The target was 2-iminobutanoate/2-iminopropanoate deaminase: MTGTLRLIRTPQLSDVAEYAYAAEVVPPARLIFTAGACPLDAEGRTVAPGDPAAQARQVMANLETALAAAGAGLADVVKTTVYVASGDRTDLVTVWQVVRDAFGDHDPPSTLLGVAVLGYPEQLVEVEAVAARPR

The starting nanobody, numbered sequentially like the target, was: QVQLVESGGGLVQAGGSLRLSCAASGSTSDIYTMGWYRQAPGKQRDFLAVITLYGRTRYADSVKGRFTISRDNAKNTAYLQMNSLKVEDTAVYYCAAADFGSITWDYWGQGTQVTVSS

Computed backbone of the complex, before any changes:
Amino acid sequence: MTGTLRLIRTPQLSDVAEYAYAAEVVPPARLIFTAGACPLDAEGRTVAPGDPAAQARQVMANLETALAAAGAGLADVVKTTVYVASGDRTDLVTVWQVVRDAFGDHDPPSTLLGVAVLGYPEQLVEVEAVAARPR
Amino acid sequence: QVQLVESGGGLVQAGGSLRLSCAASGSTSDIYTMGWYRQAPGKQRDFLAVITLYGRTRYADSVKGRFTISRDNAKNTAYLQMNSLKVEDTAVYYCAAADFGSITWDYWGQGTQVTVSS
């Protein structure tokens, strides 16, 4: 199979980005849309208050768990959106490194945002994803 | 103000290896990404490899498996290990660097010639 997912870069855009500029899902495929993964433990408590890197690690573990329940893994992810509750770009860099490390050689399109606040108490990080698997 | 200086180019026989270096100097504290390009006469500059401050790499398909990018953050230096060189690898090799938050290459080196003979 030549692949369900094709990551797209172009010389018309910079090679600096740590993500592909687009991803094409090649049919037949099923699409998986996750809720935003939050940095919650099994009891629903926010982990590691004040520590965006530790929260990002929990978020990525929870995202992997949600994907696995749908028969997918991080290598199947088409796109992510990464939210960081901070006005400080250094926190964005910190979280981005955790997310990128979890994806390894797979660099799907991604959006990284600083936001004023996230939904759970003391929550600093949230990641949502779209994934695709063959039928 | 950042300056990039490439070194390690030269003449090598096909099948051989070379290691290029790119030393960054000046106001280097914001450099996040370093990369290598090459340009043969009459052709466009081609992307080869990129490495981030944290060691993540990406390669052009044409060199994957033969070329390896690395960096020494303490020395502000990037390296390109080129193995199994072919005549078609003959080009001027350029180093580039980008600051964090930049979507473009902010700095370019002057280039170093690599010539691969049969």

All structures and outcomes here are a model's predictions, unverified by measurement.

Next to the starting design, the variant with phenylalanine in place of Tyr54 was predicted to bind about equally well. Either ring at this CDR2 position rested against the target's helical Gln97, suggesting that the hydroxyl added little. The tyrosine stayed.

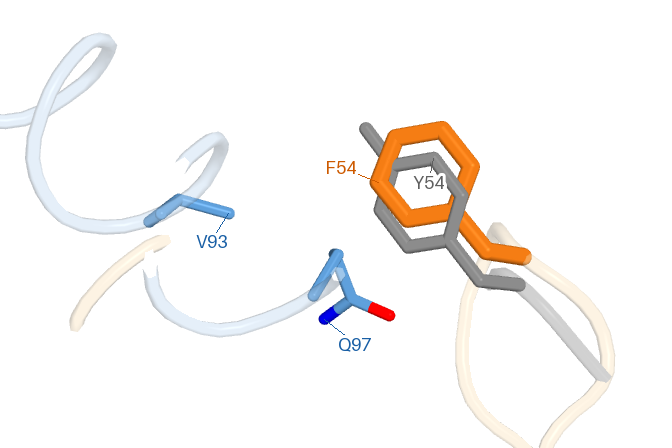
Phenylalanine in place of Tyr54 near target Val93 and Gln97, with the old side chain gray, the new one orange and target residues blue. In every panel, a dashed line is a polar contact in that particular model; the text goes by what most predictions agree on, which may be fewer bonds.

With glutamate in place of Arg56, also in CDR2, the binder was expected to bind far more loosely. The arginine had lain against target Arg100, despite their like charges, and hydrogen-bonded to the backbone of target Gly104. Glutamate cannot donate that bond, and nearby acidic residues may have repelled it. No reliable pose emerged.

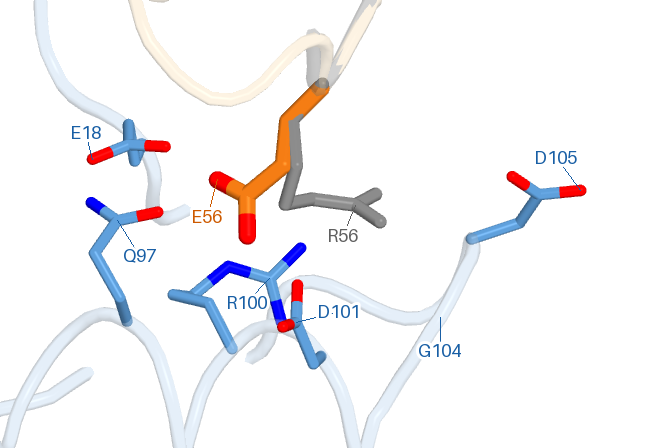
Glutamate in place of Arg56, overlaid on the earlier pose near target Arg100 and Gly104.

According to the prediction, serine in place of Arg58 made the binder much worse at holding the target. This CDR2 arginine had touched target Arg9 and hydrogen-bonded to the backbone of target Asp15. Serine was probably too short to reach, and its placement was uncertain.

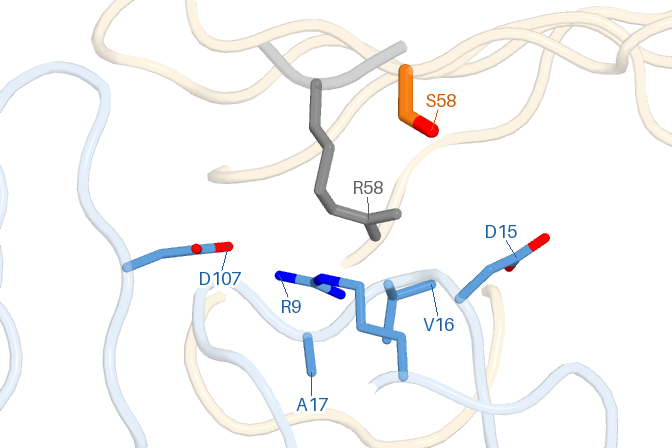
Serine in place of Arg58 near target Arg9 and Asp15.

Isoleucine in place of Tyr54 gave neither a stronger nor a weaker predicted binder. It left target Gln97 and only grazed target Asp101, while the binder's Thr52 stopped packing against target Glu18. The ring therefore seemed dispensable, but the working design was unchanged.

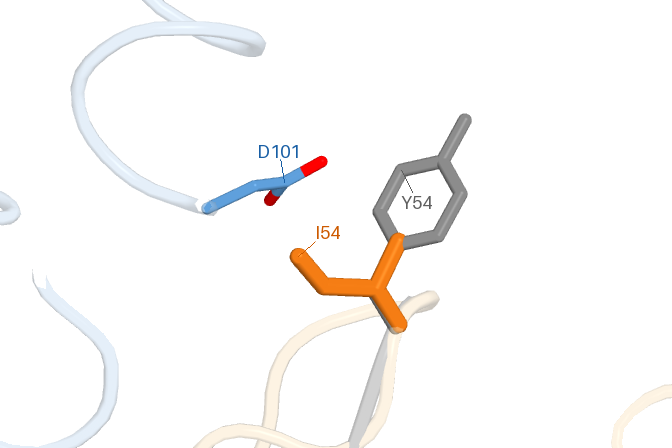
Isoleucine in place of Tyr54 near target Asp101, with the old binder overlaid on the new pose.

For leucine in place of both Tyr54 and Phe100, with arginine in place of Gly101, the computed call was worse. In CDR3, the phenylalanine had rested on target Val93 and the glycine had brushed target Arg89. A positive charge beside that arginine may have been unwelcome, but the edits were inseparable and the pose unsettled. None was kept.

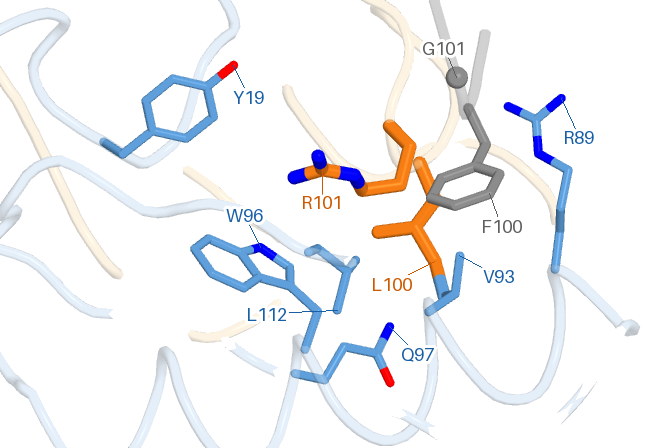
Leucine in place of Phe100 and arginine in place of Gly101 near target Arg89, Val93 and Trp96.

With valine in place of Phe100, the target was predicted to be engaged better than by the working design. The smaller side chain only skimmed target Val93. The binder's Ile103 gained packing against target Ser14, while its Thr33 and Thr52 lost theirs against target Val16 and Glu18. These contacts did not clearly explain the gain. This variant became the working design.

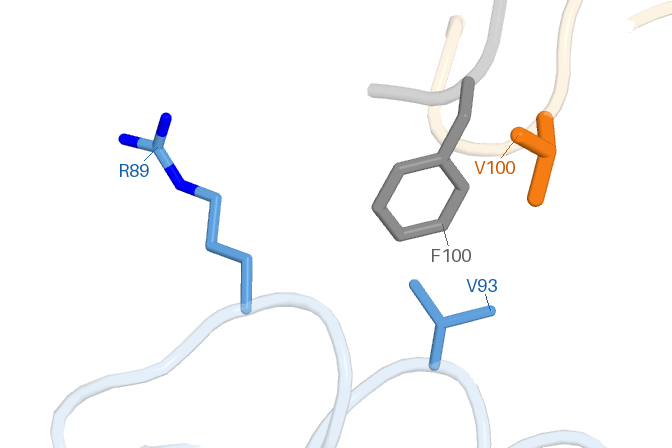
Valine in place of Phe100 near target Arg89 and Val93.

A variant with leucine in place of both Arg58 and Ile103, and aspartate in place of Thr104, was predicted to bind far worse than the working design. It removed the arginine's hydrogen bond and reshaped CDR3 where the isoleucine had fitted against target Ser14 and Ala17 and the threonine had grazed target Val16. The model could not place it with confidence, and no single edit could be blamed.

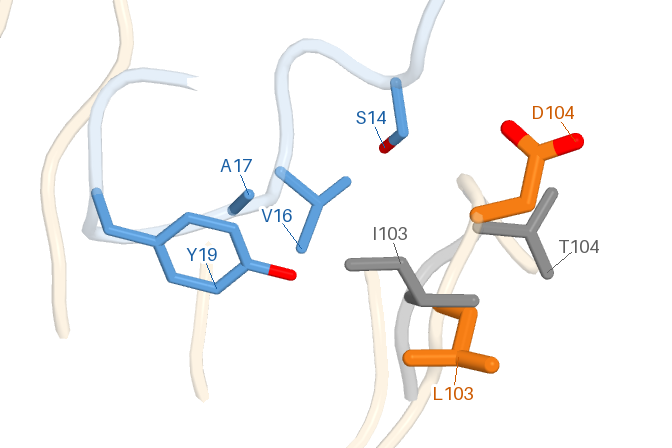
Leucine in place of Ile103 and aspartate in place of Thr104, overlaid on the earlier pose near target Ser14, Val16 and Ala17.

Once proline was put in place of Ala98, predicted binding loosened sharply. This CDR3 alanine had sat against Val16 in a target loop. Proline's added bulk or rigid backbone may have spoiled a close fit, though no dependable pose showed how.

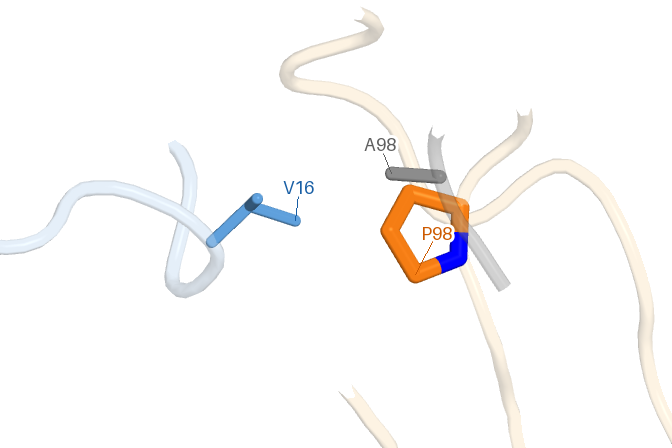
Proline in place of Ala98 near target Val16.

By the model's estimate, leucine in place of Arg58, isoleucine in place of Val100 and methionine in place of Trp105 together greatly weakened the binder's hold. Besides the arginine's bond, the variant gave up the broad CDR3 ring that had covered target Val16. Either loss could have mattered, as could the extra bulk near target Val93; the pose was unresolved.

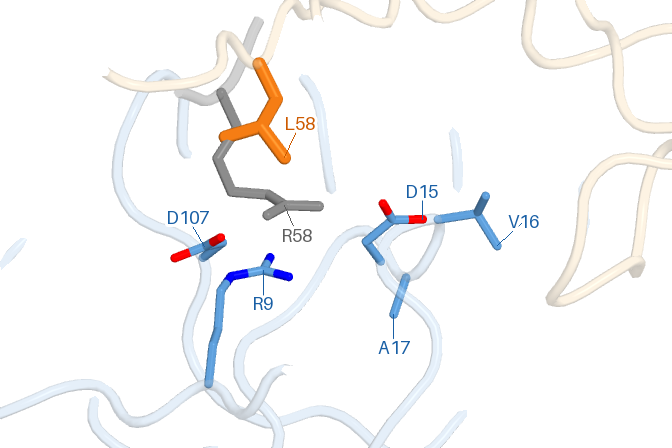
Leucine in place of Arg58 near target Arg9 and Asp15.

Built from the working design, the variant with isoleucine in place of Thr52, methionine in place of Tyr54 and asparagine in place of Arg58 was by far the weaker predicted binder. The threonine had only brushed target Glu18, and the tyrosine on target Gln97 had proved replaceable. That made the lost arginine the likeliest cause, although there was no firm pose to check.

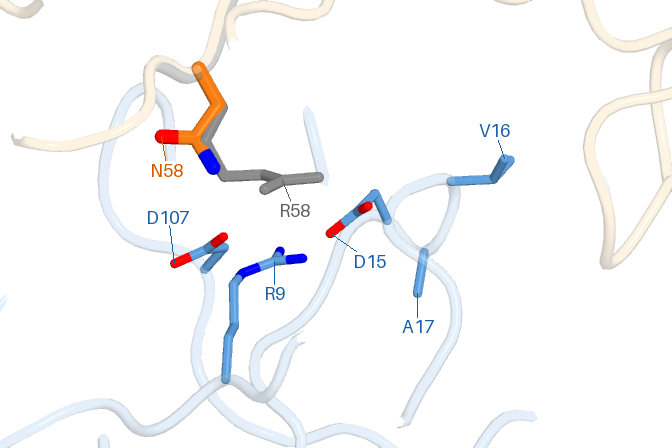
Asparagine in place of Arg58, overlaid on the earlier pose near target Arg9 and Asp15.

For threonine in place of Ile103, the computed verdict was far worse. The isoleucine had hydrogen-bonded through its backbone to target Ser14 and packed against both that serine and target Ala17. Threonine has the same backbone, so its smaller, more polar side chain was presumably responsible. Its position remained uncertain.

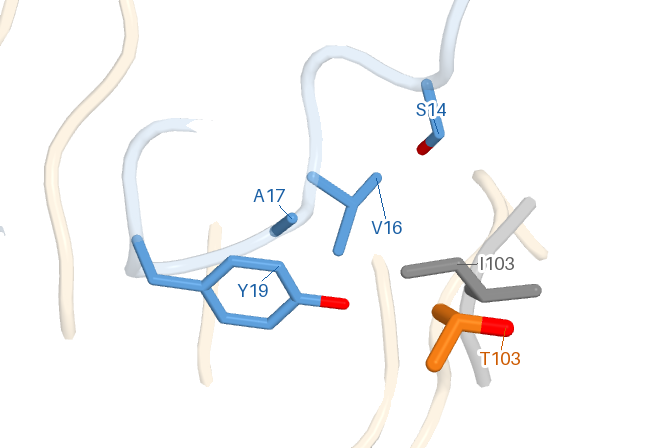
Threonine in place of Ile103 near target Ser14 and Ala17.

With valine in place of Tyr32, asparagine in place of Arg56 and leucine in place of Arg58, modelled engagement fell far below the working design's. The CDR1 tyrosine had hydrogen-bonded to target Glu18, and the binder's Arg56 had by then formed salt bridges with target Glu18 and Asp101. Stripping these partners from an acidic surface, along with Arg58, plausibly explained why no convincing pose formed.

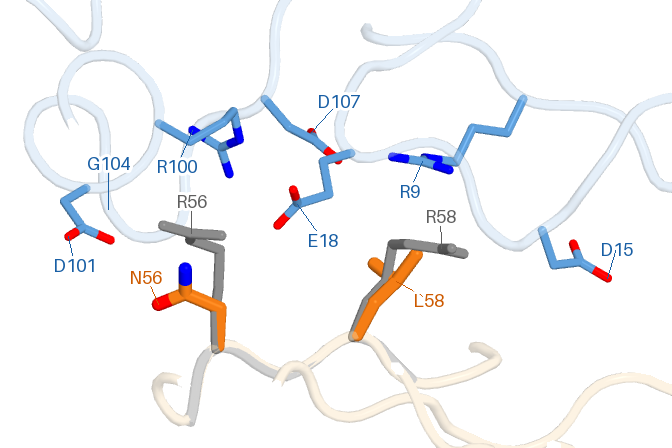
Asparagine in place of Arg56 and leucine in place of Arg58, overlaid on the earlier pose near target Asp15, Glu18 and Asp101.

Beside the working design, the variant with glutamine in place of Arg58 was expected to bind far worse. Glutamine can donate hydrogen bonds, yet it yielded no trustworthy pose. Together with the serine result, this suggested that the site by target Asp15 needed arginine's reach or charge.

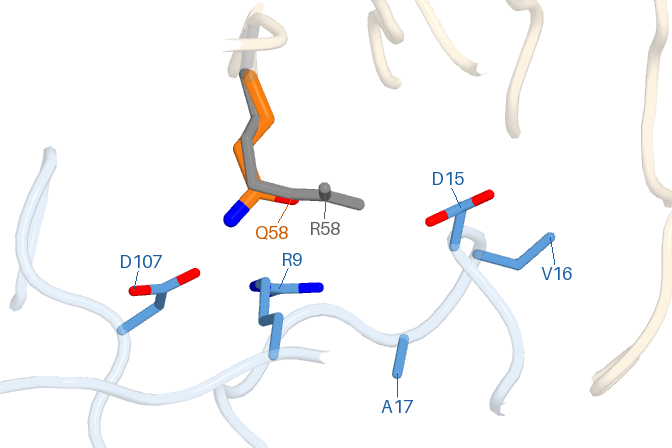
Glutamine in place of Arg58, overlaid on the earlier pose near target Arg9 and Asp15.

With arginine in place of Tyr32, isoleucine in place of Arg56 and leucine in place of Arg58, the binder was predicted to bind much more loosely. A new positive charge near target Glu18 apparently could not offset the loss of the CDR2 salt bridges and hydrogen bond. The model settled on no arrangement.

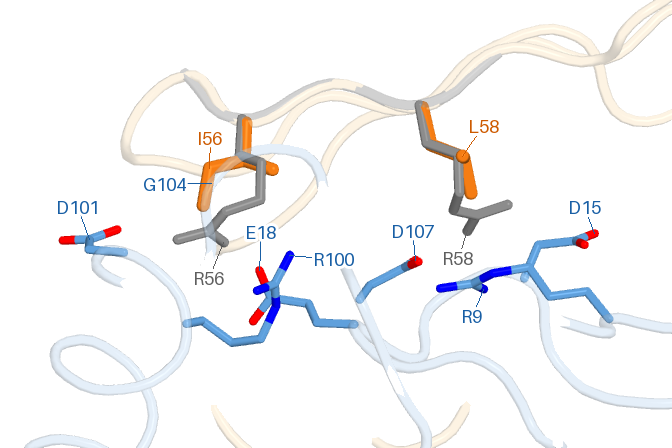
Isoleucine in place of Arg56 and leucine in place of Arg58, overlaid on the earlier pose near target Asp15, Glu18 and Asp101.

According to the prediction, tyrosine in place of Trp105 left the binder far worse at holding the target. The smaller, more polar ring may have covered target Val16 less well than tryptophan had, though the pose was too doubtful to tell.

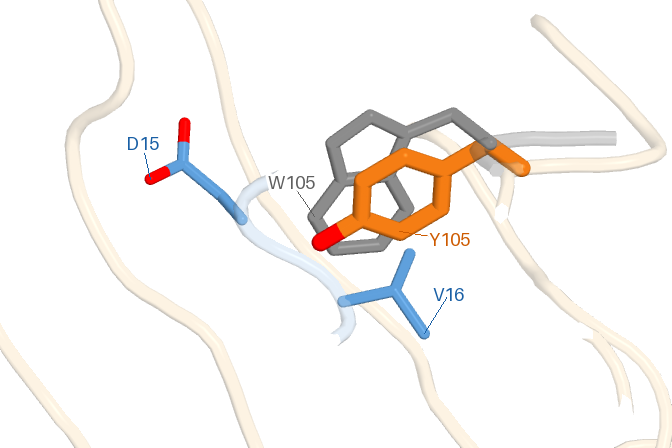
Tyrosine in place of Trp105 near target Asp15 and Val16.

Lysine in place of Tyr54 produced a stronger predicted binder than the working design. It traded packing against target Gln97 for a salt bridge with target Asp101. Charge pairing seemed to supply what phenylalanine and isoleucine could not, and the lysine was carried forward.

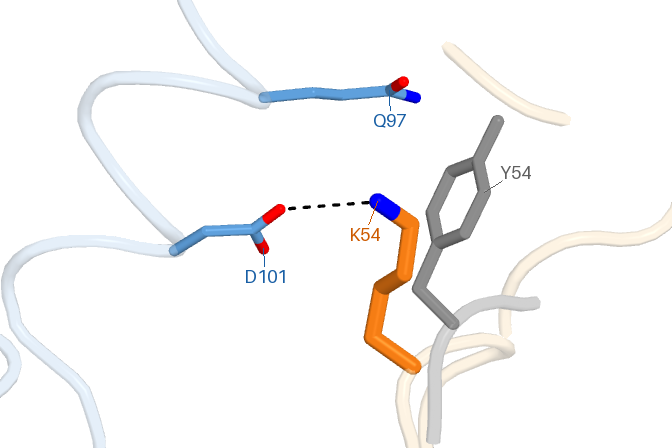
Lysine in place of Tyr54 near target Gln97 and Asp101.

For asparagine in place of Asp30, threonine in place of Tyr32 and leucine in place of Gly101, the computed call was better. In CDR1, the asparagine hydrogen-bonded to target Gln97 where aspartate had made no steady contact, and the threonine packed against target Glu18, which the tyrosine had by then only grazed. The leucine kept glycine's backbone bond to target Arg89 and added hydrophobic contact with target Val93, Trp96 and Leu112.

The pose also shifted. The binder's Thr33 gained packing and a hydrogen bond at target Val16, and its Val50 met target Asp15. Framework Tyr37 and Phe47 lost their contacts with that aspartate, and the binder's Lys54 lost its salt bridge. No edit could take sole credit, and all three entered the working design.

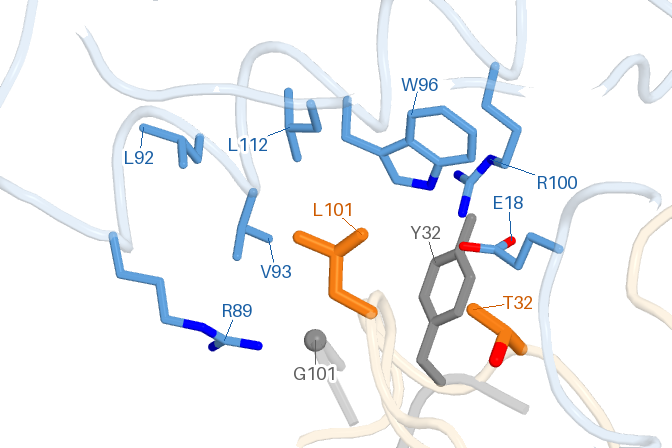
Threonine in place of Tyr32 and leucine in place of Gly101 near target Glu18, Val93, Trp96 and Leu112.

With tryptophan in place of Ala98, the target was predicted to be engaged far worse than by the working design. No credible pose was found. As with proline, the space against target Val16 seemed too tight for the larger residue, and alanine stayed.

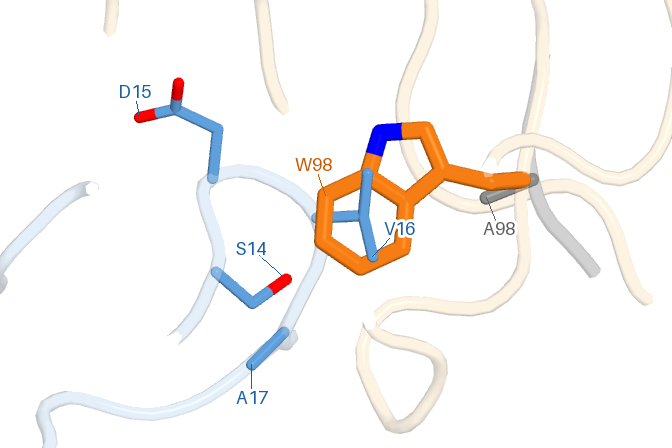
Tryptophan in place of Ala98, overlaid on the earlier pose near target Val16.

The best design carried Asn30, Thr32, Lys54, Val100 and Leu101. It was predicted to bind far better than the start, with moderate confidence in its interface: QVQLVESGGGLVQAGGSLRLSCAASGSTSNITTMGWYRQAPGKQRDFLAVITLKGRTRYADSVKGRFTISRDNAKNTAYLQMNSLKVEDTAVYYCAAADVLSITWDYWGQGTQVTVSS

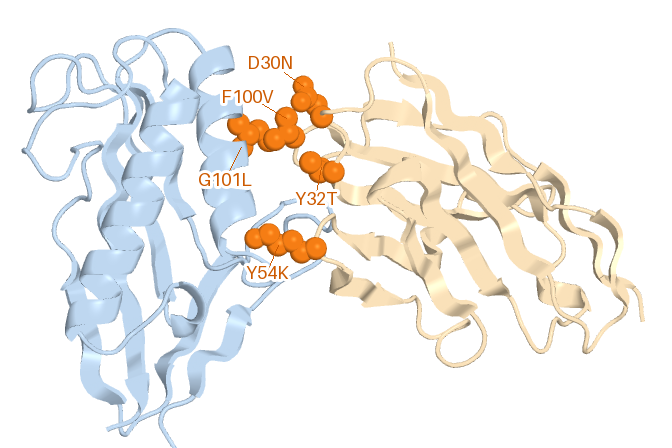
The final complex, with the target pale blue, the binder pale orange and the changed side chains as orange spheres.

Overall, the predictions favored a close nonpolar fit around target Val16, made by the binder's small Ala98 and broad Trp105, with Thr33 alongside and Ile103 bonded to target Ser14. They also favored long, positive side chains in CDR2. In the final pose, the binder's Arg58 paired with target Asp15 and its Arg56 with target Asp107, while its Lys54 hydrogen-bonded to the backbone of target Arg100, Gly104 and His106.

Against the target's helical face, the preferred binder residues were a compact Val100 on Val93 and Gln97, and a hydrophobic Leu101 reaching Val93, Trp96 and Leu112. That leucine was supported only jointly with the binder's polar Asn30 and Thr32, which met target Gln97 and Glu18. The predictions argued against replacing either CDR2 arginine, even with a like charge nearby, and against enlarging Ala98 or putting smaller, more polar residues at binder positions 103 and 105.